The starting design was a 125-residue nanobody modelled against a largely helical face of a nucleotidyltransferase domain-containing protein from Chloroflexota. All structures and effects on binding described here were computed rather than measured.

Target sequence: MQKRRTQLEAKFGRAWQVAEQGAALLKSEFGAERVAVFGSLLAPNLFHHRSDVDLAVWGLPEDDYFRAVGRLQSLDGQISVDLVVVEMASPRLQKKIAHEGKLL

Starting nanobody: QVQLQESGGGLVQAGGSLRLSCAASGRTSSIYAVGWFRQAPGKEREFVATISFSSGSTYYTDSVKGRFTISRDNAKNTVYLQMNSLKPDDTAVYYCAALLLLGRVSADEPQIIYWGQGTQVTVSS

Computed backbone of the complex, before any changes:
């Protein structure tokens, strides 16, 4: 129990590092206008060992989507990153990001 | 809507080659890019390679550069992944994904990224 809790805390910290590294990478390499984190990183009590890092991006060129996914997923072999291009997201997801997201 | 069907997987010895196919059907004129992903047991799905339909540009994850080649046959709506010098670490289910062009997708389109069902690649030592 204690060992599992310590491992989860370490993973949460690493996931936040991946989110911040991902935001910087999206802005610097891909020219993204804005990046936000949403989902379980913003709610530590919902974060678990299989949780993804959820990033929302504005201003990512369409031609670069899968390349950006590839760069993000190479940041850490054990932390999965989901990338949402906000301009392409459903209205429901856009509202969730607007209400719950944290700009990086 | 777009449907994607992967094929060409199988069992191969290390050092061998396989060619995967991703055949697209349905409203394929809206496809802007295709990507290949793979998922090994107990691991997260990871990006492998992509090709842009507008520019023809390709991009590969570092672990497959120089060994894998993504290509497109425009006449057949098919994207290929030629996998050479295969290693046991390449063992995974391989998925293709299609990104539909924003603004050419109708209001009735339920999603802009479509995934195939996957094809197994097993590389034995």
């Amino acid at each position: 129990m204690q060992k599992r809790r310590t491992q989860l805390e370490a993973k949460f910290g690493r996931a936040w590092q991946v989110a911040e590294q991902g935001a910087a990478l999206l802005k610097s390499e891909f020219g993204a206008e804005r990046v936000a984190v949403f989902g379980s990183l913003l709610a530590p009590n919902l974060f678990h060992h299989r949780s993804d890092v959820d990033l929302a991006v504005w201003g990512l060129p369409e031609d670069d989507y899968f390349r950006a996914v590839g760069r993000l997923q190479s940041l850490d072999g054990q932390i999965s990153v989901d990338l949402v291009v906000v301009e392409m997201a459903s209205p429901r997801l856009q509202k969730k990001i607007a209400h719950e997201g944290k700009l990086l | 809507q777009v449907q994607l069907q992967e094929s060409g997987g199988g069992l191969v010895q290390a050092g061998g080659s396989l060619r995967l196919s991703c055949a697209a059907s349905g409203r394929t004129s809206s496809i802007y890019a295709v990507g290949w992903f793979r998922q090994a047991p107990g691991k997260e799905r990871e990006f492998v390679a992509t090709i842009s339909f507008s520019s023809g540009s390709t991009y590969y994850t570092d672990s497959v550069k120089g060994r894998f080649t993504i290509s497109r046959d425009n006449a057949k709506n098919t994207v290929y992944l030629q996998m050479n010098s295969l290693k046991p670490d390449d063992t995974a289910v391989y998925y293709c994904a299609a990104l539909l062009l924003l603004g050419r997708v109708s209001a009735d389109e339920p999603q802009i990224i479509y995934w195939g069902q996957g094809t197994q690649v097993t590389v034995s030592s």

Residues were numbered sequentially along each chain, without an antibody numbering scheme. The nanobody enclosed target F66 with A33, F37, F47, T50, A97 and L99. Its CDR3 covered target Y65 and M88, while its CDR2 serines S52 and S55 hydrogen-bonded to target D63. Each mutant was compared with the best design up to that point, termed the parent sequence.

Under Y59R, the interface was predicted to become stronger. The CDR2 tyrosine had rested against target R67, whereas the arginine lay against target D63 and formed a salt bridge with D64. Binder I113 also gained contact with target V69. A flexible, polar side chain may have suited this patch of mixed charge better than a ring, and Y59R was carried forward.

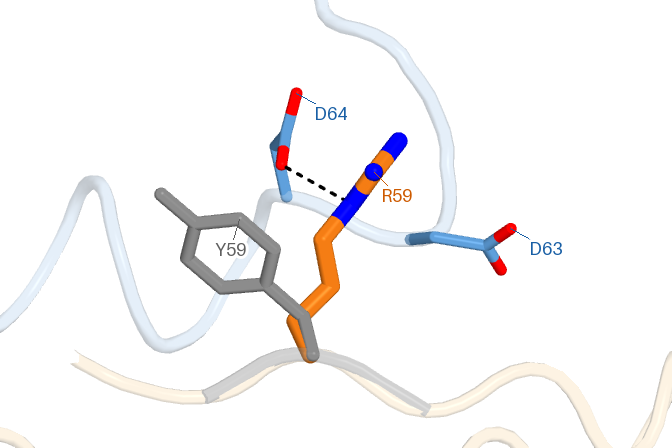
Y59R, with the old binder laid onto the new pose, the old side chain in gray, the new one in orange and target D63 and D64 in blue. Each close-up shows one of several predicted models, with close polar atoms joined by dashes; a bond that most other predictions lack is treated as absent in the text.

The V34G+A97R+Q111V mutant was expected to lose much of its affinity, and no reliable binding pose emerged. In the parent sequence, binder A97 had adjoined target F66, and binder Q111 had contacted target V84 and hydrogen-bonded to the V85 backbone. Crowding F66 with a charged group or removing that bond could have been responsible, although neither mutation was tested alone.

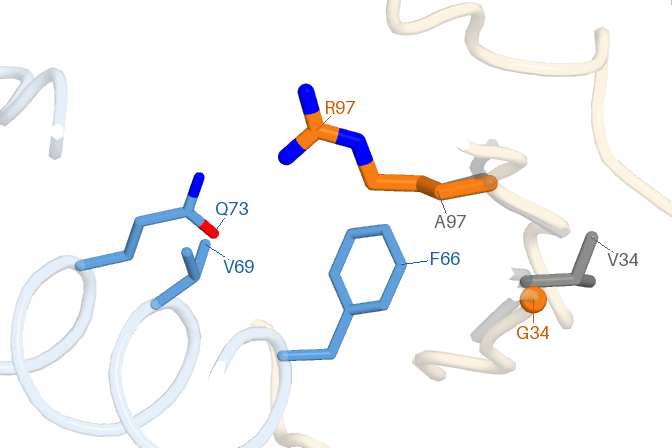
A97R and V34G, laid onto the earlier pose, with target F66, V69 and Q73.

What S52R+R59Y+A107S did to modelled binding was reduce it sharply. The mutant could not be placed with confidence. Binder S52 and A107 had only grazed target D63 and S90, respectively, while R59Y undid the earlier gain. A bulky arginine at position 52 may also have disturbed CDR2, but the contributions could not be separated.

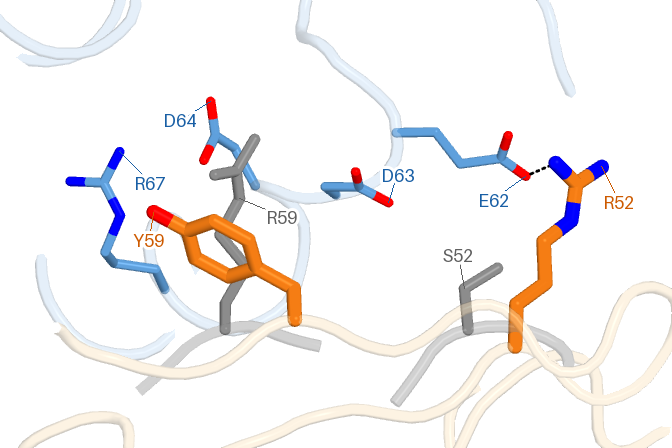
R59Y and S52R with target E62, D63, D64 and R67.

Relative to the parent sequence, V34M greatly weakened the predicted association. Both valine and methionine at this CDR1 position made only marginal contact with target F66, and binder F37 gained a contact with target G70. These contacts did not explain the loss.

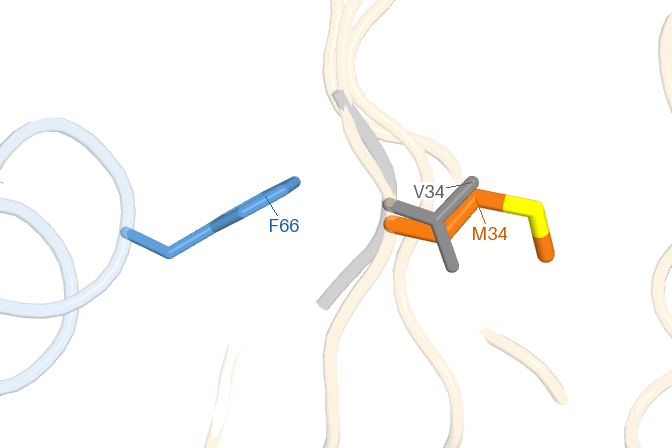
V34M with target F66.

The computed effect of D108S on binding was strongly detrimental, leaving no dependable pose. The CDR3 aspartate had scarcely reached target R92. Its charge may nonetheless have complemented that arginine from a distance, or its side chain may have helped to shape the loop.

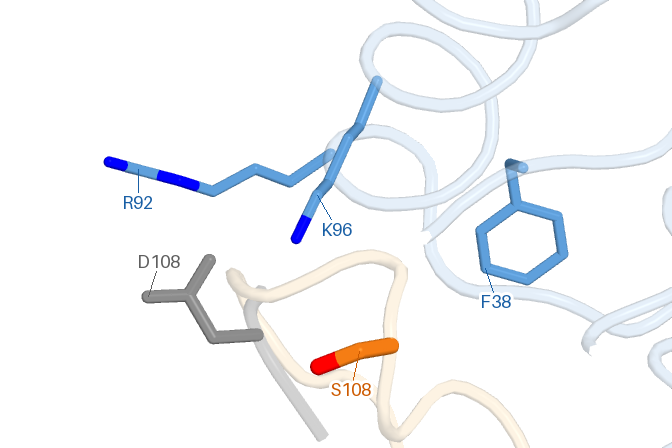
D108S, laid onto the earlier pose, with target F38, R92 and K96.

With R104D, the modelled interface became much stronger. The CDR3 arginine had brushed target S90, and the aspartate lightly touched both S90 and R92, while binder P110 settled against target L93. Replacing a positive charge with a negative one near target R92 plausibly turned repulsion into attraction, which requires no close contact. R104D joined Y59R in the parent sequence.

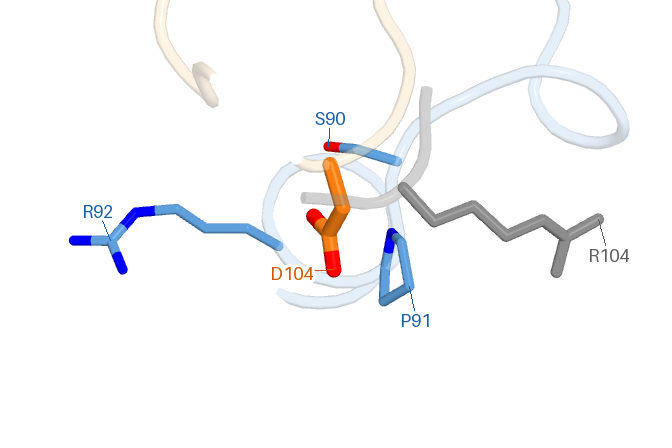
R104D with target S90, P91 and R92.

The L101K mutant was predicted to lose a great deal of affinity. The CDR3 leucine had packed against target M88, which the lysine hardly reached, and binder P110 lost its contact with target L93. The nonpolar methionine probably made a poor partner for a side chain whose charged tip favors water.

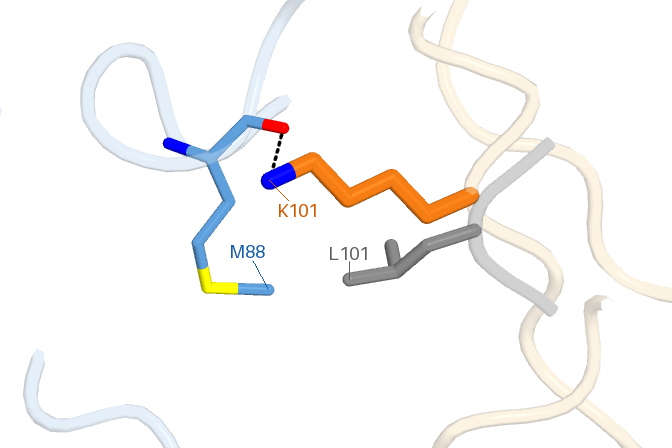
L101K with target M88.

I113V reduced predicted binding relative to the parent sequence. The CDR3 isoleucine had spanned target Y65, F66 and V69. Valine, shorter by one carbon, retained the aromatic contacts but fell short of V69, suggesting that coverage of the whole hydrophobic patch mattered.

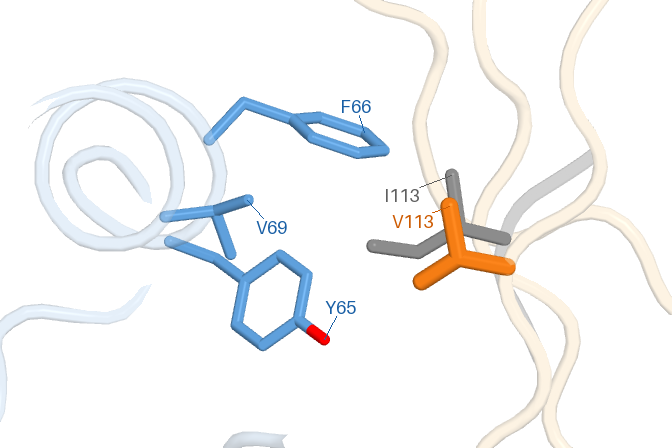
I113V with target Y65, F66 and V69.

At the same position, I113D weakened the modelled association. Aspartate stayed against target Y65 and hydrogen-bonded to it, but gave up F66 and V69. The new bond apparently failed to repay the lost packing and the cost of placing a charge beside nonpolar side chains.

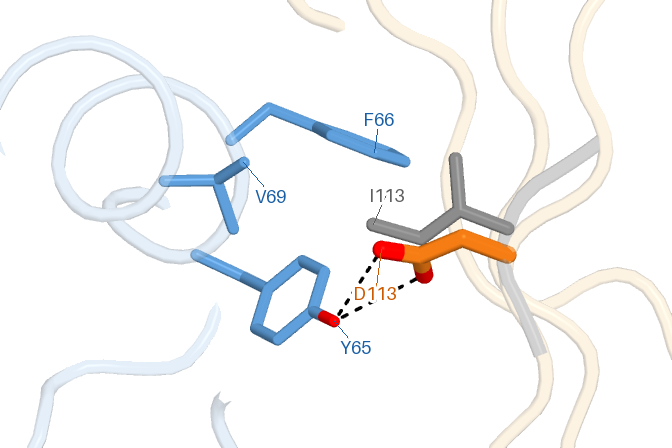
I113D with target Y65, F66 and V69.

The effect of A33L+V34M+P110E on computed binding was favorable. In CDR1, L33 reached target Y65 as well as F66, while M34 remained at the fringe of F66. In CDR3, E110 preserved the proline's contact with target L93 and added hydrogen bonds to the side chain and backbone of S90. The backbone of binder V105 bonded to target R92, and binder S55 replaced S54 as a partner of target E62.

Fuller packing and the new polar contacts may both have helped, but no single mutation could be credited. All three were carried forward, including V34M, which had been harmful alone in an earlier background.

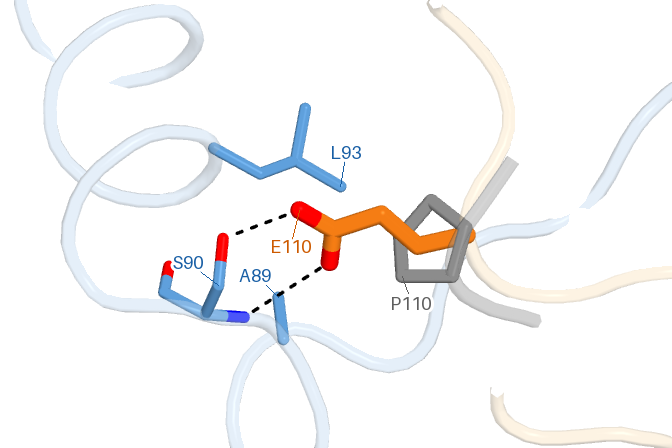
P110E with target A89, S90 and L93.

Under Y32H+S57N+A98G, the interface was predicted to become neither stronger nor weaker. Binder H32 kept the hydrogen bond to target E62 but lost M88, N57 kept the bond to target D63 and added packing, and G98 remained peripheral to target F66. Binder S54 took over the E62 bond from S55, while the bonds from binder E44 to target S74 and binder V105 to target R92 disappeared. Gains and losses may have balanced, and the parent sequence was retained.

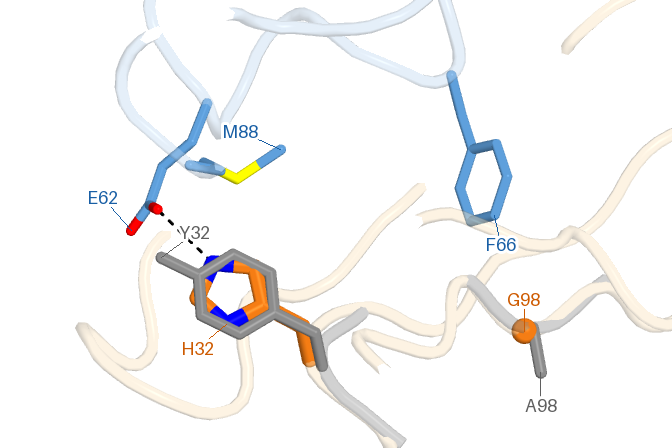
Y32H and A98G with target E62, F66 and M88.

The R59E mutant was expected to keep roughly the affinity of the parent sequence and was not adopted. Glutamate still lay against target D63, losing the salt bridge to D64 but also removing a positive charge close to target R67. These changes may have cancelled, implying that the earlier benefit at position 59 did not require that particular salt bridge.

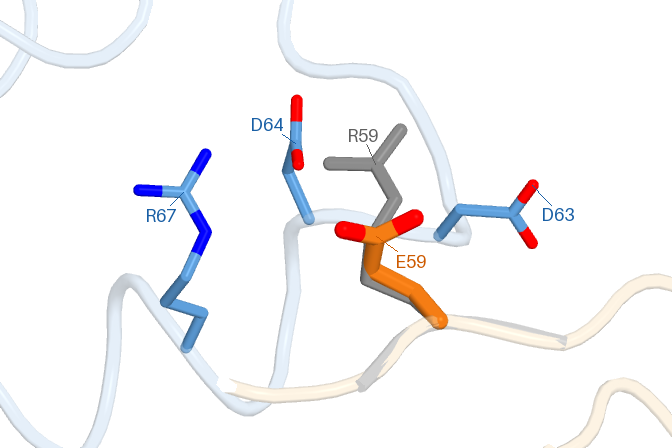
R59E with target D63, D64 and R67.

What I113F did to predicted binding was reduce it. Phenylalanine touched target Y65, F66 and V69, just as isoleucine had, and binder L33 gained contact with target E62. However, binder L99 lost target F66, and binder S55 and V105 lost their bonds to target E62 and R92. The larger ring may have displaced its neighbors.

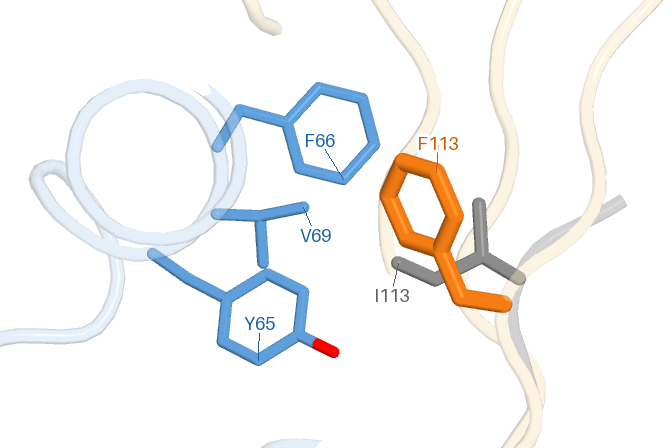
I113F with target Y65, F66 and V69.

Relative to the parent sequence, D104E did not appreciably alter the computed association. Binder D104 had no persistent target contact in this background, whereas the longer glutamate reached target S90, and the bond from binder V105 to target R92 was lost. The similar outcomes of the two acids suggested that charge mattered more here than reach. D104 was kept.

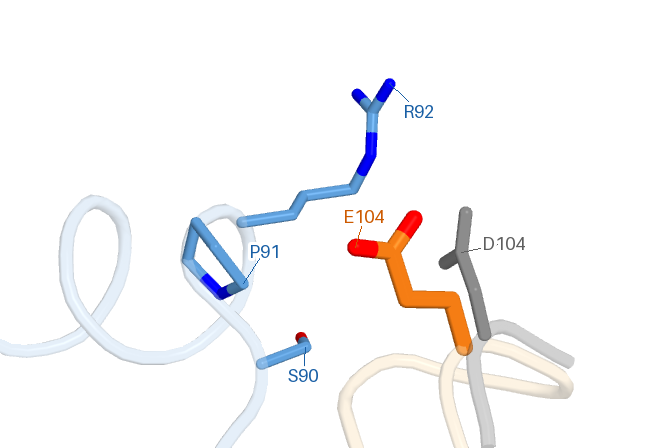
D104E with target S90, P91 and R92.

The predicted effect of R59Y+L101R+Q111Y on binding was severely detrimental, and the pose became uncertain. The mutant reversed Y59R, put a charge in place of the leucine against target M88, and removed the glutamine bonded to the backbone of target V85. The earlier results for Y59R and L101K made the first two mutations plausible causes, while the role of Q111Y remained unresolved.

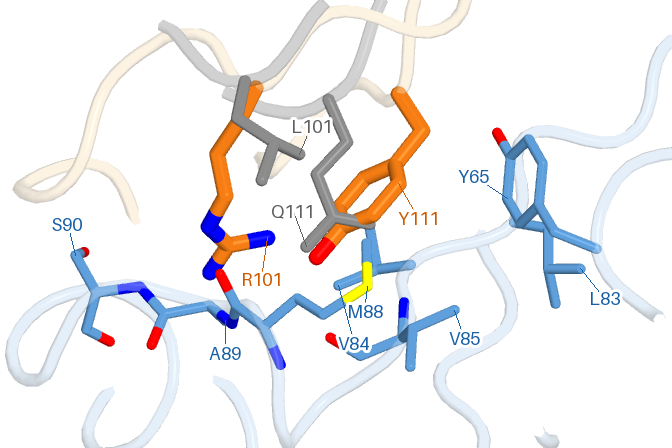
Q111Y and L101R, laid onto the earlier pose, with target residues including Y65, V84, V85 and M88.

Under M34W, the modelled interface became neither stronger nor weaker. Tryptophan, like methionine, only skirted target F66, and binder S55 lost its bond to target E62. Tolerance of so large a residue argued against simple bulk as the reason for the earlier V34M result. The mutation was not retained.

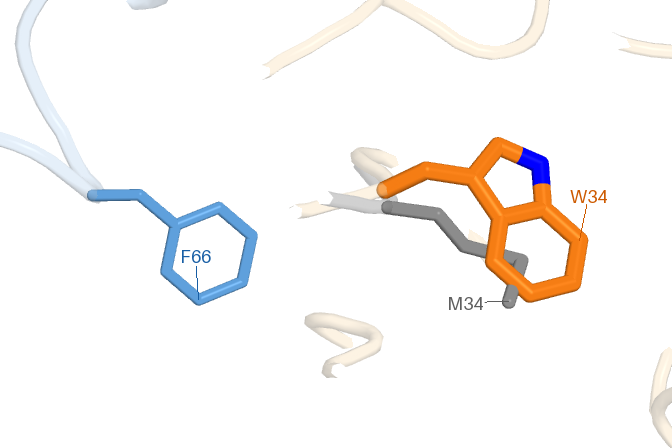
M34W with target F66.

The best design overall was therefore A33L+V34M+Y59R+R104D+P110E, which had a confidently modelled interface and was predicted to bind far better than the starting nanobody.

Final nanobody: QVQLQESGGGLVQAGGSLRLSCAASGRTSSIYLMGWFRQAPGKEREFVATISFSSGSTRYTDSVKGRFTISRDNAKNTVYLQMNSLKPDDTAVYYCAALLLLGDVSADEEQIIYWGQGTQVTVSS

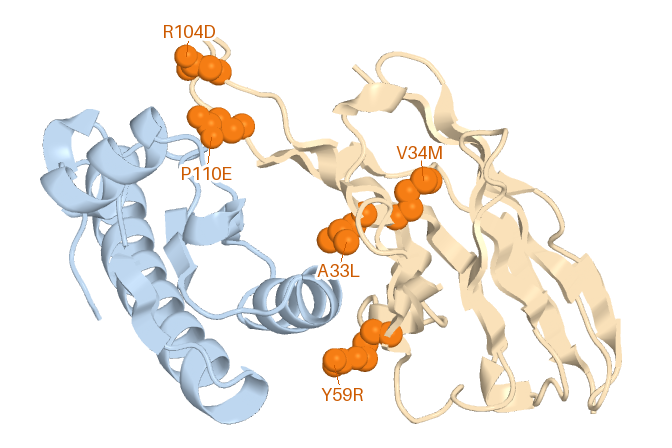
The whole final complex, with the target in pale blue, the binder in pale orange and the side chains that differ from the start as orange spheres.

Taken together, the predictions favored a hydrophobic enclosure around target Y65, F66 and V69, supplied by binder L33, F37, F47, T50, A97, L99 and I113. Isoleucine suited position 113 better than a shorter, aromatic or acidic residue, and leucine suited position 101, against target M88, better than lysine. Around this core, the favored design hydrogen-bonded to target E62 and D63 through binder Y32 and the CDR2 serines, to target S74 through E44, and to the target V85 backbone through Q111.

Near target S90 and R92, the predictions favored an acidic CDR3, with either acid at position 104, aspartate at 108 and, on less direct evidence, glutamate at 110. Binder position 59 accepted a long polar side chain of either charge, whereas position 34 gave no simple rule. The features to avoid were a positive charge at binder position 101 or 104, loss of the acid at 108, and the exchange of hydrophobic coverage for a hydrogen bond at 113.